Sequence changes in an antibody Fv against kinesin light chain

The target is kinesin light chain, and the sequence may cover only one domain of it.

Target sequence: METSKTTLGVDHPDTLTSIANLASTFWNQGRWEEAEQLQVLVTETSKTKLGVDHPSTLTSMDNLASTYIDQDQWQEAEQLQVLVMERSKTKLGVDHPDTLTSMANLAFT

Starting antibody Fv: VH: QVQLVQSGAEVKKPGSSVKVSCKASGGTFSNYDFSWVRQAPGQGLEWMGGIIPDVDDINYAQKFQGRVTITADESTSTAYMELSSLRSEDTAVYYCARDSGPGFPQGLGYWGRGTLVTVSS VL: DIQMTQSPSTLSASVGDRVTITCRASEGKSIYLAWYQQKPGKAPKLLIYKASYLQSGVPSRFSGSRSGTEFTLTISSLQPDDFATYYCQQYRGGIWTFGGGTKVEIK

Structure prediction before any mutation:
């Protein structure tokens, strides 16, 4: 399975989407480590094929950060959320008070 | 463009069941979360349940657990919601909705026009 | 299921007002919170997803934010088209939960 996914189809849009959906299912079930493994694969593949600024790549980083939060890995979550916020600033504005507050709250927990 | 076309209005007697369909077009079907949301007259929105067909991930709101069955037919790109043991308080507009993106949920970006189900004797 | 407390239930405002609507979640770990606008006889329309991201085609006067378990929808300058009912909705554990709604009425 792992070799087949990596070699033959993991970077195909439909395959990457199915992996993301499976990660969501694991996340819903509280299977954080399994969700993380799939989410890392989705994120790294998306960075390579679509670029770090592509909306799909940024979405996958948010989802991975969510899984880190459930594992109490707040430092790892913060690192991703900082990256996503910086790359997303054209959507919200870089100085939006609630964006800065959200990051500050996450950093303290 | 993504469009969700729902089956027509229904009038049902108490104790019966209703099955509402939602045909999706304008994109891939199996990769997305399809949700069912109802709204009784003058009331707020109530999420009933949803399905992600390609991973067969089905979830129901606790209130509807045991009465609702959500299915999908990938060959026809159609989601279904069946609600059993109908009561007068089940009179509502029933919406199907699709998540904006695949994977983890974004938000319900696409909505059907709704199906009015009236439960009366 | 997460519990969502949305306030106020009704809000009277004039065109040009800054409008703020709040949803408070019973749990604080989920980042997945959406805001919807609904007009009578119509299906809801997605405005904001993941608490703060603006859906394509939605005017920039709409914004969303989060502090802990409290989520806020803000309309910076209310327009005539903005008189509607607004709902928050949070996702956790495969379950979506709507808030009770906020009707924004003309003053």
């Amino acid at each position: 399975m792992e070799t087949s996914k990596t070699t033959l189809g993991v970077d195909h849009p439909d395959t990457l989407t199915s992996i993301a959906n499976l990660a969501s299912t694991f996340w819903n079930q509280g299977r954080w480590e399994e969700a993380e493994q799939l989410q890392v694969l989705v994120t790294e593949t998306s960075k390579t094929k679509l670029g770090v600024d592509h909306p799909s790549t940024l979405t996958s980083m948010d989802n991975l950060a969510s899984t880190y939060i459930d594992q109490d890995q707040w430092q790892e979550a913060e690192q991703l959320q900082v990256l996503v916020m910086e790359r997303s600033k054209t959507k919200l504005g870089v100085d939006h008070p609630d964006t800065l507050t959200s990051m500050a709250n996450l950093a303290f927990t | 463009q993504v469009q969700l076309v729902q089956s027509g209005a229904e009038v049902k007697k108490p104790g019966s069941s209703v099955k509402v369909s939602c045909k999706a077009s304008g994109g891939t079907f199996s990769n997305y979360d399809f949700s069912w949301v109802r709204q009784a007259p003058g009331q707020g929105l109530e999420w009933m349940g949803g399905i992600i067909p390609d991973v067969d991930d089905i979830n129901y709101a606790q209130k509807f657990q045991g009465r609702v069955t959500i299915t999908a037919d990938e060959s026809t790109s159609t989601a279904y919601m069946e609600l059993s043991s109908l009561r007068s308080e089940d009179t509502a507009v029933y919406y199907c909705a699709r998540d904006s993106g695949p994977g983890f949920p974004q938000g319900l970006g696409y909505w059907g026009r709704g199906t009015l189900v009236t439960v009366s004797s | 299921d997460i519990q969502m407390t949305q306030s106020p239930s009704t809000l009277s405002a004039s065109v040009g007002d800054r409008v703020t609507i709040t949803c408070r979640a019973s749990e604080g770990k989920s980042i997945y919170l959406a805001w919807y606008q609904q007009k009578p006889g119509k299906a809801p329309k997605l405005l904001i997803y993941k608490a703060s991201y603006l859906q394509s085609g939605v005017p920039s006067r709409f914004s969303g934010s989060r502090s802990g378990t409290e989520f806020t929808l803000t309309i910076s300058s209310l327009q005539p088209d903005d008189f509607a009912t607004y709902y928050c909705q949070q996702y956790r554990g495969g379950i979506w939960t709507f808030g009770g709604g906020t009707k924004v009425e003309i003053k």

Every structure here is computed, and every effect reported comes from a structure prediction model's scoring of the interface, not from a measurement, so whether any of these antibodies really binds is unknown. Residues are numbered sequentially along each chain shown, not by an antibody numbering scheme.

The first design made two heavy-chain changes to the starting antibody, D54Q in CDR-H2 and F104Y in CDR-H3. Asp54 hydrogen-bonded to target Ser18 and Asn21, while Phe104 packed against target Ser24, Trp27, Gln39 and Asn63. The pair outperformed the start in silico and became the reference. Gln54 kept both hydrogen bonds, and Tyr104 kept the packing while adding a hydrogen bond to target Thr67. A plausible reason is that tyrosine stays aromatic but brings a polar hydroxyl, though the two changes were not separated.

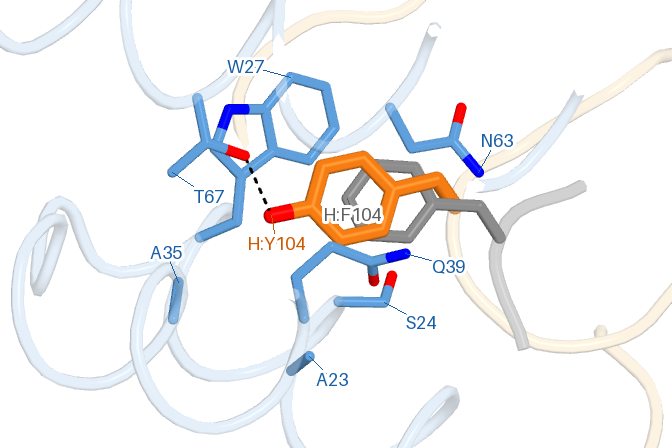
Heavy-chain F104Y in close-up, with the old side chain in gray, the new one in orange and target residues including Trp27, Asn63 and Thr67 in blue. Each close-up shows one of several predicted models, with close polar atoms joined by dashes; the description keeps to bonds found in a majority of the models.

Next came G103S in heavy-chain CDR-H3 with Y32W in light-chain CDR-L1. Gly103 made a backbone hydrogen bond to target Asn21, and Tyr32 packed on target Trp27 and Ser66 while hydrogen-bonding to Asn63. This design was predicted to weaken binding greatly, so the reference stood. The model could not place either new residue reliably, so contacts don't explain the drop. Tryptophan is bulkier than tyrosine and has no hydroxyl, which may have counted against it.

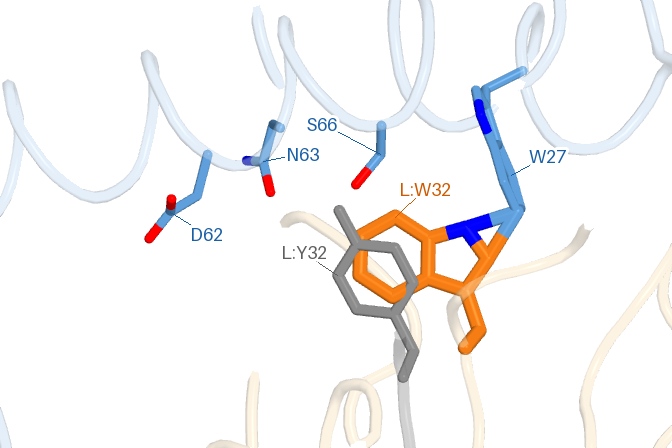
Light-chain Y32W beside target Trp27, Asp62, Asn63 and Ser66.

Another design combined heavy-chain Y104F, which restored the starting residue, with light-chain Y32N. In the reference, Tyr104 packed around target Trp27 and Asn63 and hydrogen-bonded to Thr67, and Tyr32 had the contacts just described. In silico it underperformed the reference by a wide margin and was dropped. Phe104 still packed on Trp27 and Asn63 but lost the Thr67 hydrogen bond, while Asn32 made only slight contact with Trp27 and Ser66. The small, non-aromatic asparagine probably could not replace tyrosine's packing, but the share owed to each change is unknown.

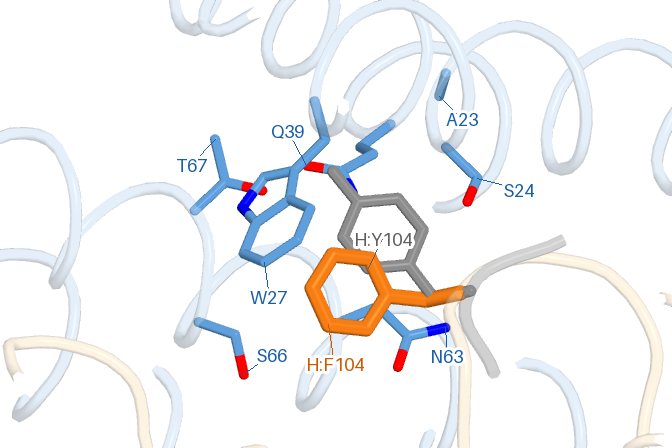
Heavy-chain Y104F with target residues including Trp27, Asn63, Ser66 and Thr67.

Three heavy-chain changes followed together: I52D, Y104S and P105T. Ile52 packed on target Asn21, Tyr104 held its broad contact patch, and Pro105 packed on target Trp27. The predicted loss of binding was large, and the reference was kept. None of the new residues had a dependable position. One likely contributor is I52D, which swaps a nonpolar side chain for a charged one, but the trio can't be untangled.

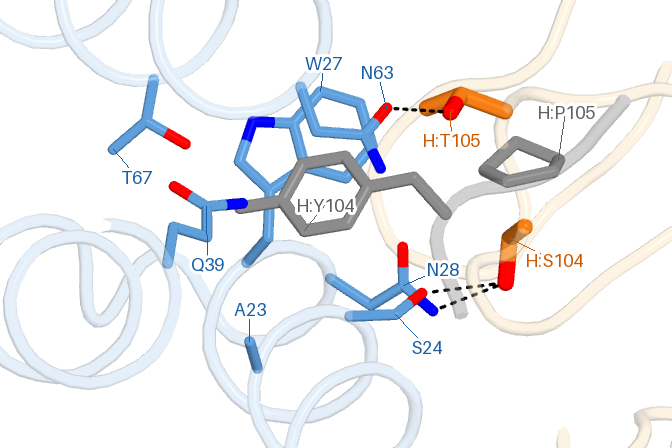
Heavy-chain Y104S and P105T near target residues including Trp27, Asn63 and Thr67.

Attention then moved to light-chain CDR-L3, with G93R and G94P. Gly93 made only marginal contact with target Asn28, whereas Gly94 gave it a backbone hydrogen bond. Again the design fell far behind the reference in silico and was not carried forward. The placement of both residues was too uncertain to interpret. Proline lacks the backbone N–H that other residues have and is more rigid than glycine, so it may not suit position 94.

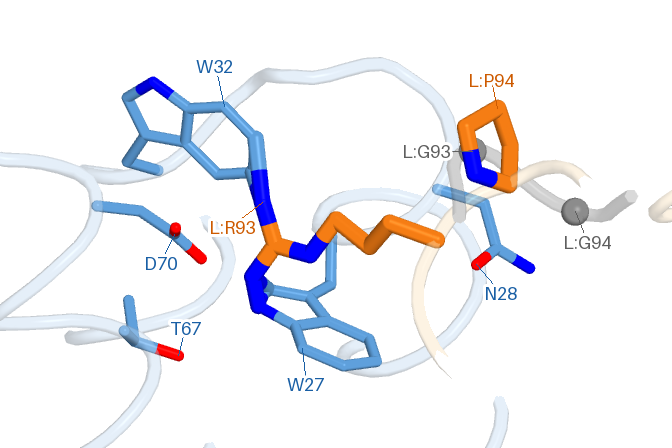
Light-chain G93R and G94P with target residues including Trp27, Asn28 and Asp70.

The next design joined heavy-chain V55A to light-chain Y32N and R92T. Val55 packed on target Asn21, Tyr32 contacted Trp27, Ser66 and Asn63, and Arg92 formed a salt bridge with target Asp70. Binding was predicted to weaken sharply, leaving the reference unchanged. No trustworthy contacts came out for the new residues. Threonine is uncharged and cannot form that salt bridge, which is a reasonable partial explanation.

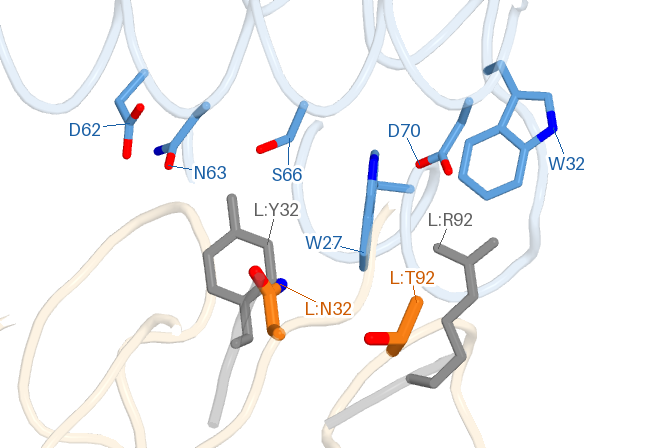
Light-chain Y32N and R92T near target residues including Trp27, Asn63, Ser66 and Asp70.

Then heavy-chain N31T and Q54H were tried with light-chain G93N. Asn31 packed on target Thr17 and made a backbone hydrogen bond to Asn21, Gln54 hydrogen-bonded to Ser18 and Asn21, and Gly93 sat at the edge near Asn28. The design trailed the reference by a large margin in silico and was set aside. With all three replacements poorly resolved in the model, the contacts give no reason.

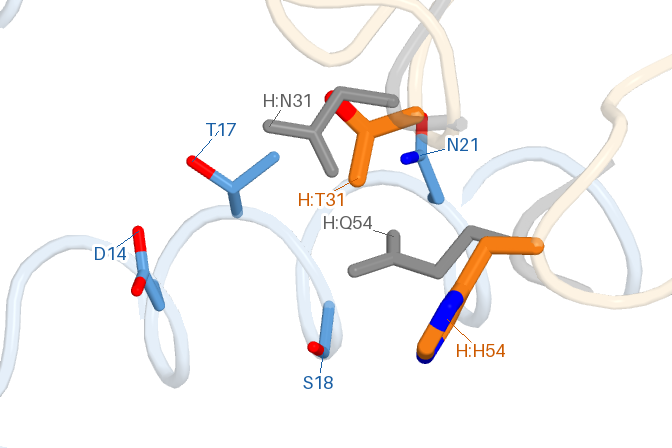
Heavy-chain N31T and Q54H, with the variant laid onto the earlier design's pose, near target Asp14, Thr17, Ser18 and Asn21.

Heavy-chain D57N and P102L were next, along with light-chain G93F. Asp57 hydrogen-bonded to and packed on target Thr25, Pro102 packed on target Thr17, and Gly93 had its marginal contact with Asn28. This design, too, was predicted to bind much more weakly, and the reference remained. Leu102 still packed on Thr17, and Phe93 gained packing on target Asn28 and Trp32, but Asn57 only grazed Thr25 and Asn28. Losing the charge at position 57 may have cost its hydrogen bond, and the extra aromatic packing did not make up the deficit.

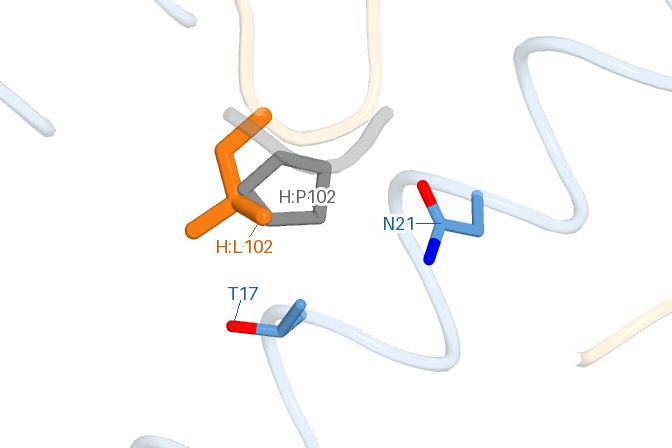
Heavy-chain P102L with target Thr17 and Asn21.

A further design carried heavy-chain I52V with light-chain Y53L and G94K. Ile52 packed on target Asn21, Tyr53 hydrogen-bonded to target Asp62 and packed on Thr101, and Gly94 supplied its backbone hydrogen bond to Asn28. It underperformed badly in silico, so none of the changes was kept. Val52 and Leu53 had no lasting target contact, and Lys94 lost the hydrogen bond. Leucine cannot hydrogen-bond through its side chain, which fits the lost link to Asp62.

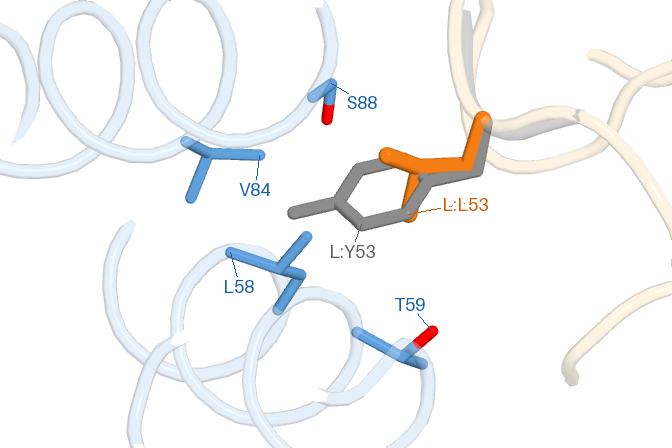
Light-chain Y53L, with the old binder laid onto the new pose, near target Leu58, Thr59, Val84 and Ser88.

Heavy-chain D57E and Y104I were then paired with light-chain Y53F. Asp57 held target Thr25, Tyr104 combined packing with the hydrogen bond to Thr67, and Tyr53 hydrogen-bonded to Asp62. The outcome was a large predicted weakening, and the reference was retained. Glu57 kept its Thr25 contacts and added a hydrogen bond to Asn28. Ile104 packed on fewer residues, however, and Phe53 made only faint contacts. Both tyrosine replacements removed a hydroxyl, a likely shared weakness.

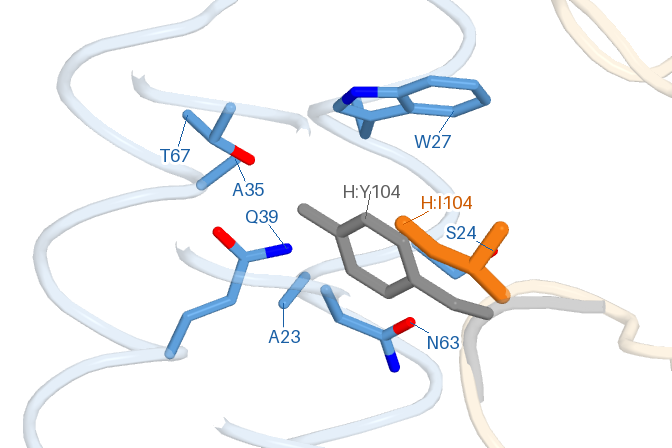
Heavy-chain Y104I with target residues including Trp27, Asn63 and Thr67.

Three heavy-chain changes were combined in the following design: N31L, Q54N and Y104S. Asn31 touched target Thr17 and Asn21, Gln54 hydrogen-bonded to Ser18 and Asn21, and Tyr104 packed broadly around Trp27. This design was predicted to strengthen binding and became the new reference. Leu31 packed on target Asp14 as well as Thr17 and kept its backbone hydrogen bond to Asn21. Asn54 preserved both hydrogen bonds, and Ser104 traded the broad packing for a hydrogen bond to Asn63. The whole pose shifted, and Gly103 gained a backbone hydrogen bond to Asn63. Leucine's larger nonpolar surface may have helped at position 31, but the contacts alone don't show why giving up Tyr104 was tolerated.

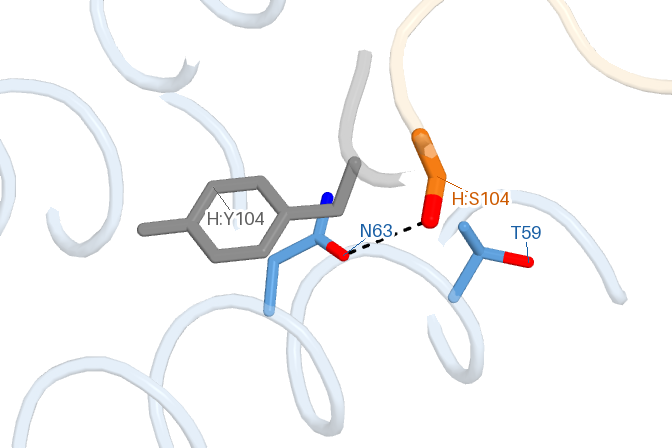
Heavy-chain Y104S, with the old binder laid onto the new pose, near target Thr59 and Asn63.

From this new reference, heavy-chain N54D was tested with light-chain Y32N and R92Y. Asn54 hydrogen-bonded to target Ser18 and Asn21, Tyr32 contacted Trp27, Ser66 and Asn63, and Arg92 held its salt bridge with Asp70. Computed performance dropped far below the reference, which stayed in place. Asp54 kept only the Ser18 hydrogen bond, and Asn32 lost steady contact altogether. Tyr92 packed on Trp27 and hydrogen-bonded to Asp70, but it could not supply arginine's positive charge, a possible part of the loss.

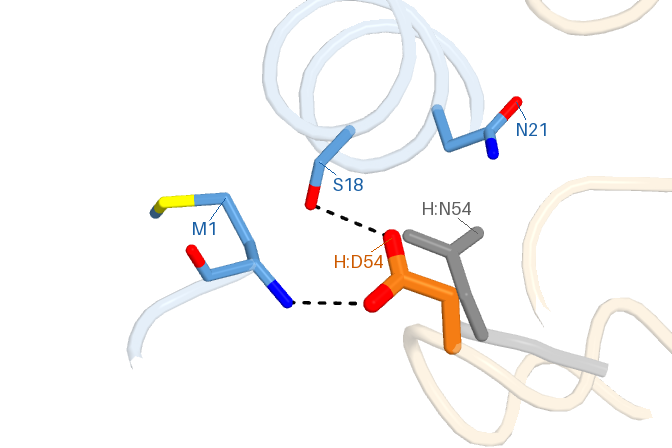
Heavy-chain N54D with target Met1, Ser18 and Asn21.

Two light-chain changes came next, Y53W and R92F. Tyr53 hydrogen-bonded to target Asp62, and Arg92 paired with Asp70. Binding was again predicted to weaken greatly, and neither change was adopted. The new side chains could not be located with confidence. Phenylalanine has no charge to offer Asp70, which may be part of the story.

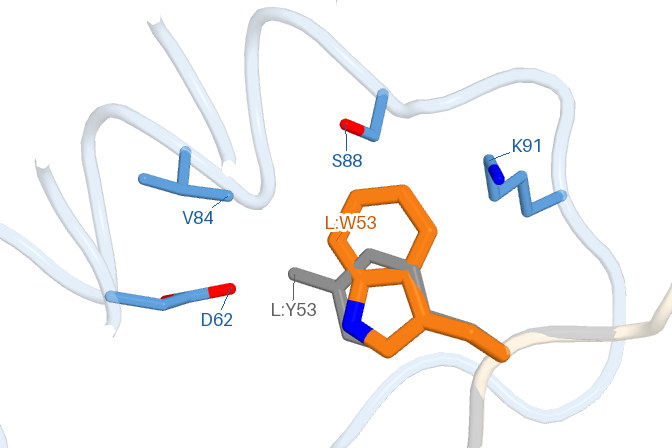
Light-chain Y53W, with the variant laid onto the earlier design's pose, near target Asp62, Val84, Ser88 and Lys91.

Heavy-chain S104K was then combined with light-chain Y91K. Ser104 hydrogen-bonded to target Asn63, while Tyr91 packed on Trp27 and Asn28 and hydrogen-bonded to Asn28. The design did far worse than the reference in silico and went no further. The pose moved, Lys104 packed on Asn63 without the hydrogen bond, and Lys91 hardly met Trp27 or Asn28. Replacing an aromatic ring with a flexible charged chain beside Trp27 probably hurt.

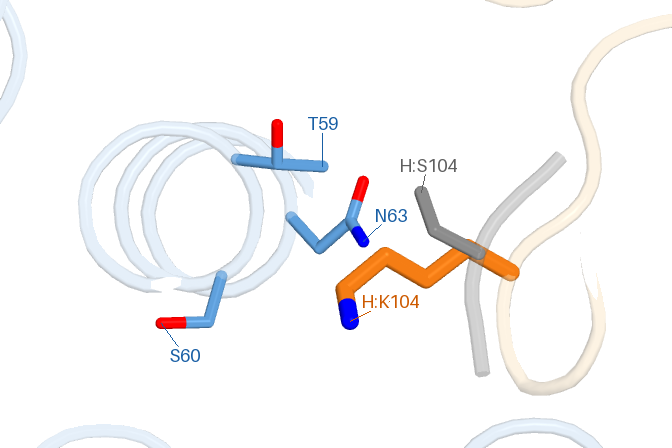
Heavy-chain S104K with target Thr59, Ser60 and Asn63.

Light-chain S52W and G94S made up another design. Ser52 had no steady target contact, and Gly94 made the backbone hydrogen bond to Asn28. The prediction was a large loss of binding, so the reference held. Trp52 found new packing on target Leu92, His96 and Pro97, but the pose shifted, Ser94 lost the hydrogen bond, and heavy-chain Gly103 lost its link to Asn63. The bulk of tryptophan may have favored the shift, at the expense of contacts elsewhere.

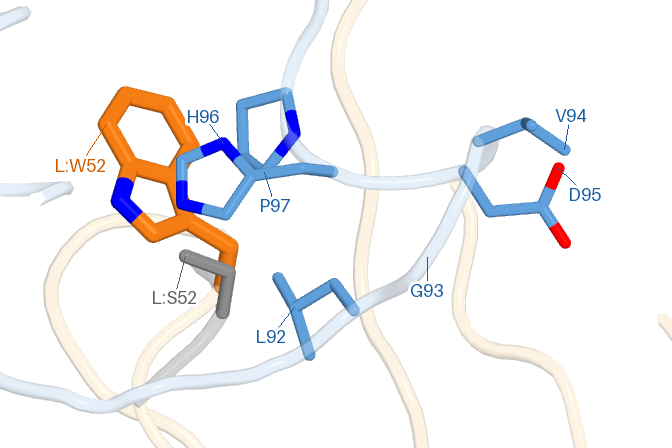
Light-chain S52W with target residues including Leu92, His96 and Pro97.

The best design overall is therefore the one that introduced N31L, Q54N and Y104S. Relative to the starting antibody, it differs by heavy-chain N31L, D54N and F104S, and it is predicted to bind far better.

Best design: VH: QVQLVQSGAEVKKPGSSVKVSCKASGGTFSLYDFSWVRQAPGQGLEWMGGIIPNVDDINYAQKFQGRVTITADESTSTAYMELSSLRSEDTAVYYCARDSGPGSPQGLGYWGRGTLVTVSS VL: DIQMTQSPSTLSASVGDRVTITCRASEGKSIYLAWYQQKPGKAPKLLIYKASYLQSGVPSRFSGSRSGTEFTLTISSLQPDDFATYYCQQYRGGIWTFGGGTKVEIK

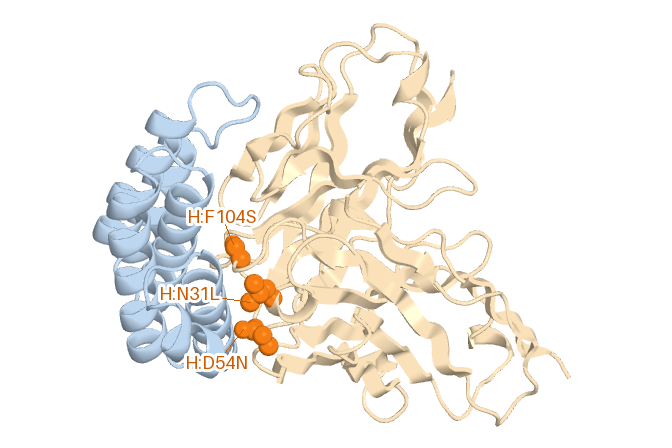
The whole complex, with the target in pale blue, the binder in pale orange and the side chains that differ from the start, heavy-chain Leu31, Asn54 and Ser104, as orange spheres.

Every design changed at least two positions, so these lessons are tendencies, not proven single effects. On the heavy chain, the predictions favor a nonpolar residue at 31 against target Thr17 and Asp14, and a short, neutral hydrogen-bonding side chain at 54 for Ser18 and Asn21. They also favor keeping Ile52, Val55, Asp57 and Gly103. Position 104 depends on its surroundings: tyrosine worked in one setting and serine in another, yet serine also appeared in a design that failed badly.

On the light chain, the predictions favor tyrosines at 32 and 91 around target Trp27, Asn28 and Asn63, and a tyrosine at 53 to reach Asp62. Arg92 suits the acidic Asp70, just as Lys29 and Lys50, which were never varied, pair with Asp72 and Asp62. Gly94 is best left alone, since proline, lysine and serine all appeared in designs that fell far short. What to avoid, on this evidence, is removing those tyrosines or the positive charge at 92, and adding bulk at 52 or 93 in the hope that new packing will pay for contacts lost elsewhere.